# A nanobody against the helices and strand of an ABM domain

This site on an ABM domain-containing protein poses a mixed chemical problem. Nonpolar side chains on its helices lie beside a strand that offers backbone hydrogen bonds, with arginines and glutamates close by. A binder has to cover the greasy surface while accommodating these polar groups. Every structure and every effect on binding described here is computed, not measured.

Target sequence: MSKQFYQVIAHYQAIPEKSDEVAANLAQLAEASRNEPDNLSYTVSRALDNPHHFVIIESYGSKAGFAAHRESDHFQQIGVARIIPALEDRTVTAFYGDGSLD

Starting nanobody: EVQLVESGGGLVQAGGSLRLFCAASGFIEDVLFDAWLRQAPGKRREWVALILISGNTLYADSVKDRFTISRDNAKNTVSLQMNSLKPEDTAIYFCARLGVIGPTLWGQGTQVTVSS

Predicted structure:
Amino acid sequence: MSKQFYQVIAHYQAIPEKSDEVAANLAQLAEASRNEPDNLSYTVSRALDNPHHFVIIESYGSKAGFAAHRESDHFQQIGVARIIPALEDRTVTAFYGDGSLD
Amino acid sequence: EVQLVESGGGLVQAGGSLRLFCAASGFIEDVLFDAWLRQAPGKRREWVALILISGNTLYADSVKDRFTISRDNAKNTVSLQMNSLKPEDTAIYFCARLGVIGPTLWGQGTQVTVSS
């Protein structure tokens, strides 16, 4: 049986005037998130042709690891309090992966 | 399907008060927070107030101490009490619900007009 992980992909569309602020706050959030016990990776990318659009790719050992991420002080203080109010839109998708090509 | 419907908008004189309501139809499993935003003519939609699942609230500086966001979980509603209204508060007001997973849910908006 393949070992499962919990994959999260978030699309953040920043308010244009605030996109550099969002980038800086996302860098801080990513650094803190990588220190979480069940975080396997946390990567932030900024679209080349749309500098106001960010893709966040996060992996956790379990769904419970993502729940712990959302309850963390850094998610509440940086993500909810600073980043989300600077967005025009937000979409989050999550699913289980195992690395196979089935 | 979950839908958000705003109500309570209208015309009010400066200095007056208005209470907006946002009713959710349907159910979303995990809510991160509810919000009110507004869009004034010729401007971008801006956030006004947030209420977290914990009950903690956040406000834009322009409305702090004048507006109060509240949530009634039994009725599945979110409200915005707006006091000491000013002409610059004139806007279409939208409620939004952010779930843990999925897109942001938006209402269609309700017009608030503050006359001098």

Numbering is sequential along each chain and follows no antibody scheme. At the start, the binder's CDR1 and CDR2 loops meet the target's helical Phe75, Val80, Ala81 and Ile84, while CDR3 pairs with the strand at Arg90 and Val92. Each round modifies the template, meaning the best design so far.

## CDR3 beside target Arg90

Round 1 changes binder proline 103 to leucine, and the variant is predicted to perform worse against the target than the template. Pro103 only grazes target Arg90 and Thr91, yet with leucine the binder cannot be placed reliably. Proline's restricted backbone may help shape CDR3.

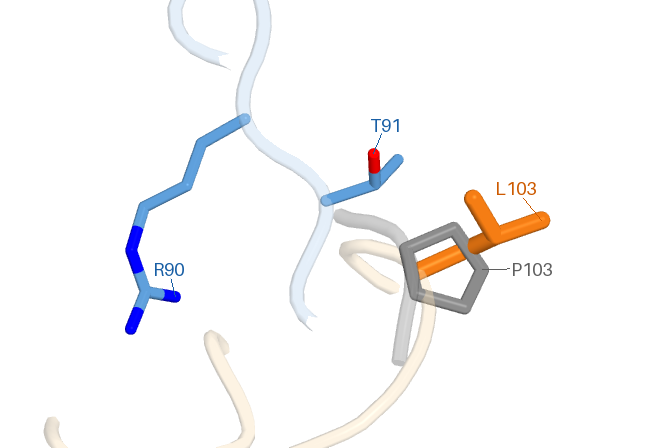
Binder proline 103 to leucine, with the old side chain in gray, the new one in orange, and target Arg90 and Thr91 in blue. Dashes in these pictures mark polar contacts in a single prediction; only those that persist from model to model count as bonds in the text.

Round 2 changes binder leucine 98 to asparagine, and the modelled variant engages the target less strongly than the template. Leu98 rests against target Arg90, whereas the asparagine variant has no dependable binding geometry. A polar amide may be a poor substitute for that nonpolar packing.

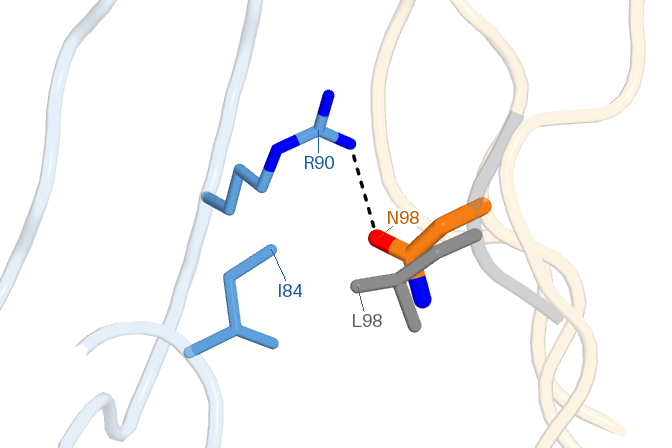
Binder leucine 98 to asparagine, with target Ile84 and Arg90.

## The CDR loops and the helical patch

Round 3 changes binder leucine 32 to phenylalanine and glycine 99 to leucine. The predicted effect is stronger binding, and this becomes the template. In CDR1, Leu32 contacts only target Phe75, while the larger Phe32 also reaches Arg70 and Arg90. Binder position 99 keeps its backbone hydrogen bond to target Arg90, and binder Val100 loses target Phe66. The ring's reach is a plausible cause, but the two substitutions are not separated.

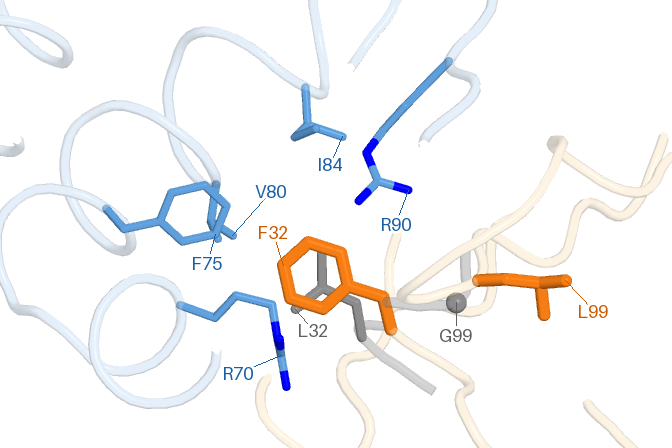
Binder leucine 32 to phenylalanine and glycine 99 to leucine, with target Arg70, Phe75, Val80, Ile84 and Arg90.

Round 4 changes binder phenylalanine 32 to leucine and leucine 98 to serine. In silico, affinity declines relative to the template. Leu32 again reaches only target Phe75. Ser98 trades glancing contact with target Ile84 and Arg90 for a hydrogen bond to Arg90, which apparently does not cover the losses.

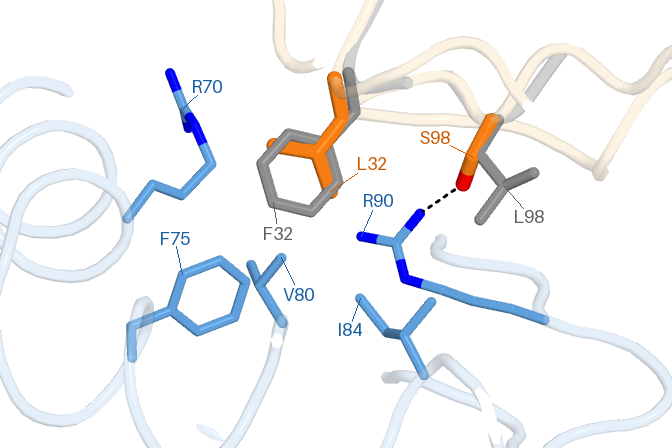
Binder phenylalanine 32 to leucine and leucine 98 to serine, with target Arg70, Phe75, Val80, Ile84 and Arg90.

Round 5 changes binder isoleucine 53 to glutamate, in CDR2. Predicted performance is on par with the template, which is kept. Neither side chain makes lasting contact with the target, which probably explains why the charge matters little.

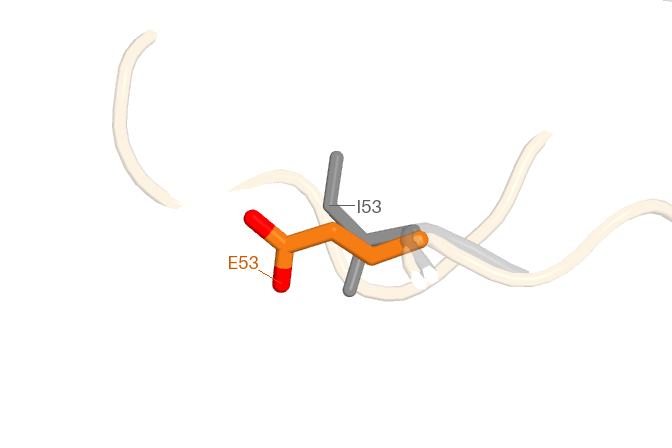
Binder isoleucine 53 to glutamate, with no target residue near enough to draw.

Round 6 changes binder phenylalanine 33 to leucine, in CDR1. The modelled variant engages the target far more strongly and becomes the template. Phe33 lies against target Val80 and Ile84, while Leu33 only brushes Ile84. Its neighbour Phe32 now takes up both target residues and releases Arg70, and binder Leu98 settles against target Arg90. The smaller residue seems to make room for the adjacent ring to sit better.

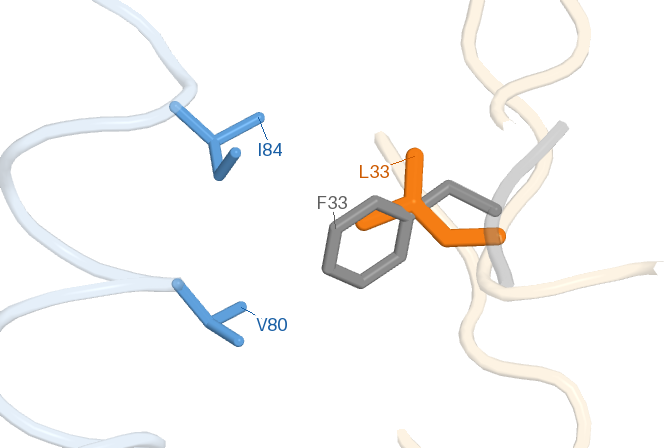
Binder phenylalanine 33 to leucine, with target Val80 and Ile84.

## Around target Ile84 and Arg90

Round 7 changes binder leucine 98 to glycine, and the expected effect is weaker binding than the template's. Leu98 lies against target Ile84 and Arg90, but glycine hardly reaches Arg90. Removing the side chain probably leaves a gap and may loosen CDR3.

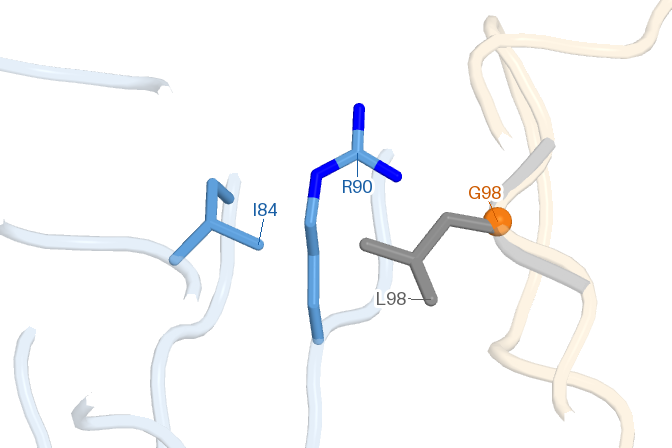
Binder leucine 98 to glycine, with target Ile84 and Arg90.

Round 8 changes binder phenylalanine 32 to histidine, and computed affinity falls far below the template's. Phe32 spans target Phe75, Val80, Ile84 and Arg90, whereas His32 keeps only Phe75. Binder framework residue Trp47 gains packing and a hydrogen bond at target Ile84, without making up the difference. A smaller, more polar ring appears ill suited to this greasy patch.

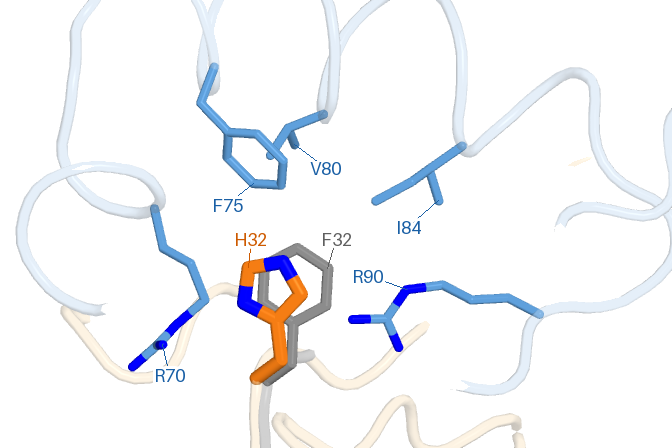
Binder phenylalanine 32 to histidine, with target Arg70, Phe75, Val80, Ile84 and Arg90.

Round 9 changes binder phenylalanine 32 to serine and leucine 98 to isoleucine. The variant is predicted to perform far worse than the template. Ser32 holds none of the ring's contacts, and Ile98 keeps target Arg90 but loses Ile84. Both losses of packing may contribute.

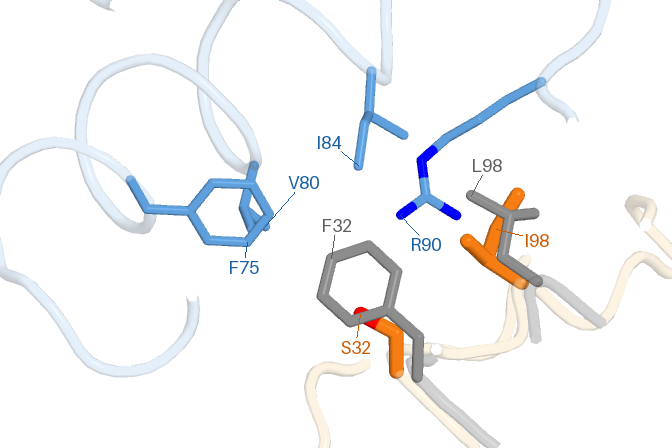
Binder phenylalanine 32 to serine and leucine 98 to isoleucine, with target Phe75, Val80, Ile84 and Arg90.

## The strand and the adjoining helices

Round 10 changes binder threonine 104 to aspartate, in CDR3, and the modelled variant engages the target far less strongly than the template. Thr104 hydrogen-bonds to the backbone of target Arg90 through both its own backbone and its hydroxyl. Asp104 exchanges these bonds for packing and a salt bridge with Arg90. Meanwhile, target Ile84 loses binder Leu98 and gains binder Trp47. Charge pairing seems a poor replacement for the bonds to the strand.

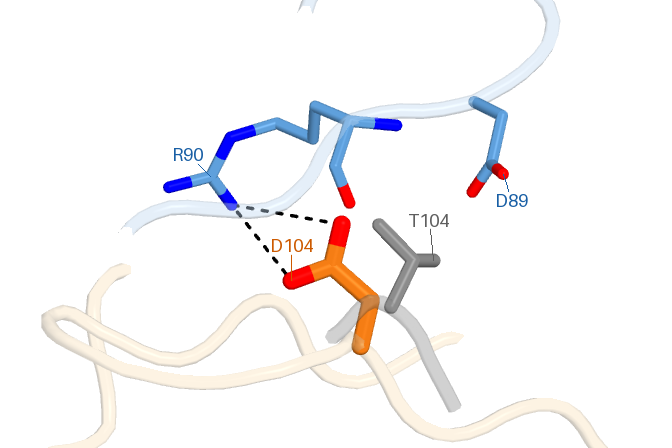
Binder threonine 104 to aspartate, with target Asp89 and Arg90.

Round 11 changes binder phenylalanine 32 to tryptophan and proline 103 to tyrosine. Binding is expected to be much weaker than the template's. Trp32 meets the same target residues as Phe32, and Tyr103 leans on target Thr91, which proline only grazes. Binder Leu98 loses target Arg90, while binder Trp47 gains target Ile84. These contacts do not explain so large a drop, and either substitution could be responsible.

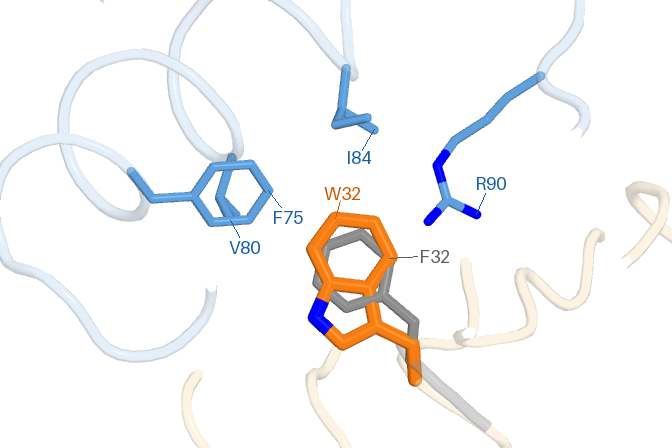
Binder phenylalanine 32 to tryptophan, with target Phe75, Val80, Ile84 and Arg90.

Round 12 changes binder phenylalanine 32 to serine alone. In silico, affinity declines steeply from the template's. Ser32 hydrogen-bonds to target Arg70 but gives up all the ring's packing, which is probably worth much more. This substitution could by itself account for the drop in round 9.

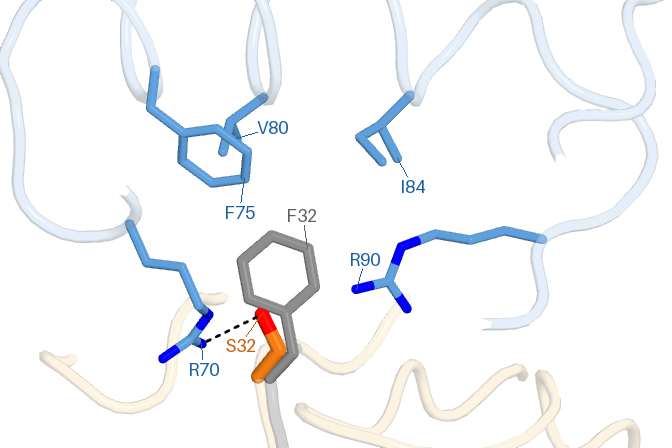
Binder phenylalanine 32 to serine, with target Arg70, Phe75, Val80, Ile84 and Arg90.

Round 13 changes binder leucine 98 to isoleucine and threonine 104 to tyrosine. Predicted performance is far worse than the template's. Tyr104 lies along target Glu88, Asp89 and Arg90 and keeps the backbone pairing, but lacks threonine's side-chain hydrogen bond. Binder Ile98 loses target Ile84, and binder Ile101 loses target Thr93 and Ala94. CDR3 may have shifted, though the cause is not isolated.

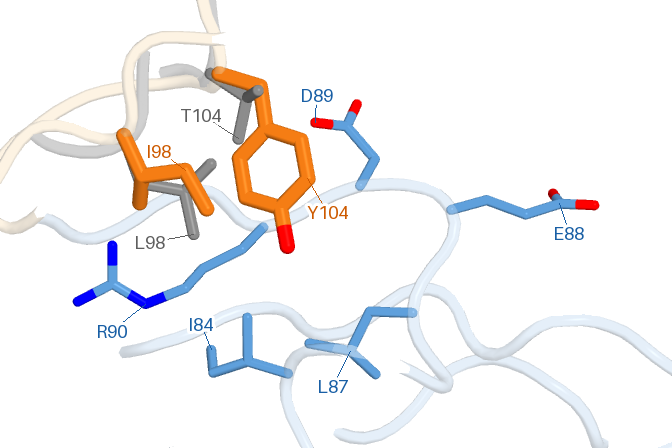
Binder threonine 104 to tyrosine and leucine 98 to isoleucine, with target Ile84, Leu87, Glu88, Asp89 and Arg90.

Round 14 changes binder phenylalanine 32 to asparagine and leucine 50 to phenylalanine. The modelled variant engages the target far less strongly than the template. Asn32 retains only faint contact with target Arg90. In CDR2, Leu50 skims target Val80 and Ile84, while Phe50 sits against Ile84 and Pro85. The result fits the other polar replacements of Phe32, but Phe50's own effect is unknown.

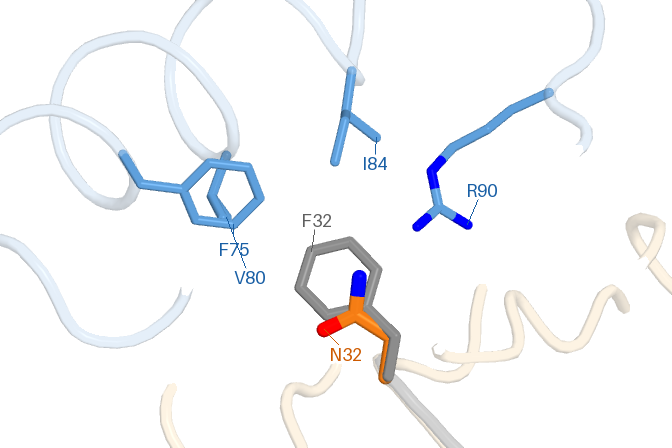
Binder phenylalanine 32 to asparagine, with target Phe75, Val80, Ile84 and Arg90.

## Along the strand from target Glu88 to Val92

Round 15 changes binder leucine 33 to isoleucine and glycine 102 to valine. The predicted effect is much weaker binding than the template's. Beforehand, Leu33 brushes target Ile84 and Gly102 pairs with the backbone of target Val92. The variant has no reliable placement, so its contacts offer no explanation. A branched side chain might disturb the pairing, but Ile33 could also contribute.

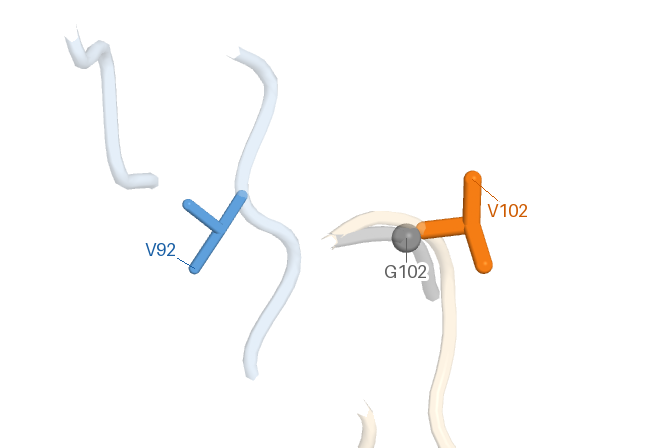
Binder glycine 102 to valine, with target Val92.

Round 16 changes binder threonine 104 to lysine, and computed affinity drops far below the template's. Lys104 keeps the backbone pairing with target Arg90, but its side chain bonds to the backbone of Glu88 instead. Aspartate, tyrosine and lysine all lose threonine's side-chain bond to the Arg90 backbone, which suggests that this short link matters.

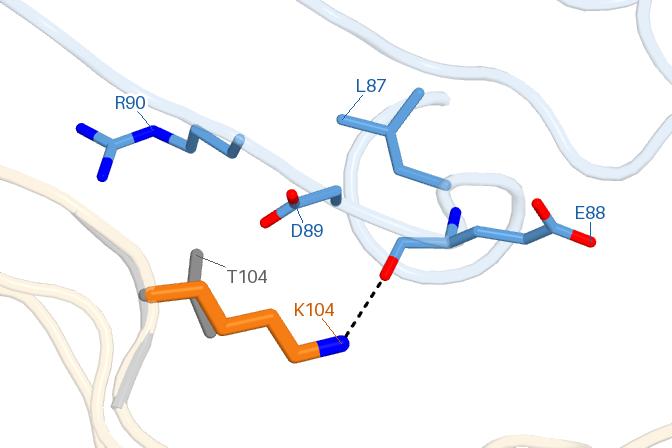
Binder threonine 104 to lysine, with target Leu87, Glu88, Asp89 and Arg90.

Round 17 changes binder leucine 52 to valine and glycine 102 to aspartate. The variant is predicted to perform far worse than the template. Val52, in CDR2, preserves contact with target Val80. Asp102 keeps the pairing with target Val92, adds a bond to its backbone, and presses against Thr91 and Val92. However, binder Thr104 loses its backbone pairing with target Arg90, and binder Leu98 loses target Ile84. The local gains may come at the expense of the rest of CDR3, though neither substitution is tested alone.

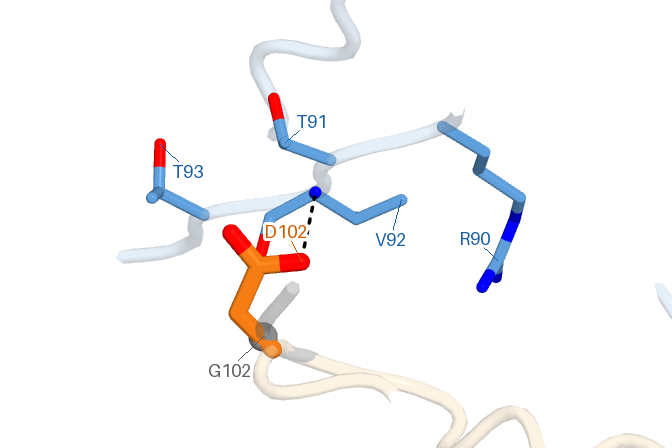
Binder glycine 102 to aspartate, with target Arg90, Thr91, Val92 and Thr93.

## The whole interface

The best design is the round 6 template, predicted to bind far better than the start and with a confidently modelled interface. It carries leucine 32 to phenylalanine, phenylalanine 33 to leucine and glycine 99 to leucine.

Final nanobody: EVQLVESGGGLVQAGGSLRLFCAASGFIEDVFLDAWLRQAPGKRREWVALILISGNTLYADSVKDRFTISRDNAKNTVSLQMNSLKPEDTAIYFCARLLVIGPTLWGQGTQVTVSS

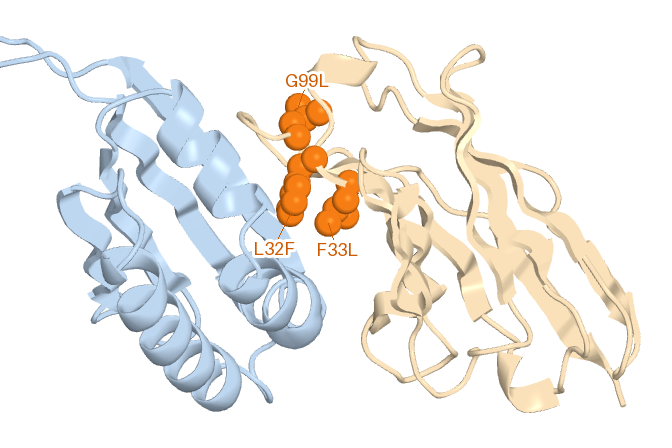
The final complex, with the target in pale blue, the binder in pale orange, and side chains that differ from the start as orange spheres.

Over the helices, the predictions favor phenylalanine at binder position 32, spanning target Phe75, Val80, Ile84 and Arg90, with leucine in place of a second ring at 33. They favor leucine at binder position 98, bridging target Ile84 and Arg90. Binder Leu99 bonds through its backbone, and the value of its side chain is unresolved.

Along the strand, they favor threonine at binder position 104, whose backbone and hydroxyl both hold target Arg90, and proline at 103. Keeping binder Gly102 opposite target Val92 also looks preferable, though that evidence comes from paired substitutions. Binder Arg44 forms salt bridges with target Glu17 and Glu88, and binder Trp47, Leu52, Leu58, Val100 and Ile101 supply further packing, but none of these is tested alone.

The predictions disfavor polar residues at binder position 32, small or polar ones at 98, and charged ones at 104. A new hydrogen bond or salt bridge is not expected to pay here when it costs nonpolar packing or an existing bond to the strand's backbone.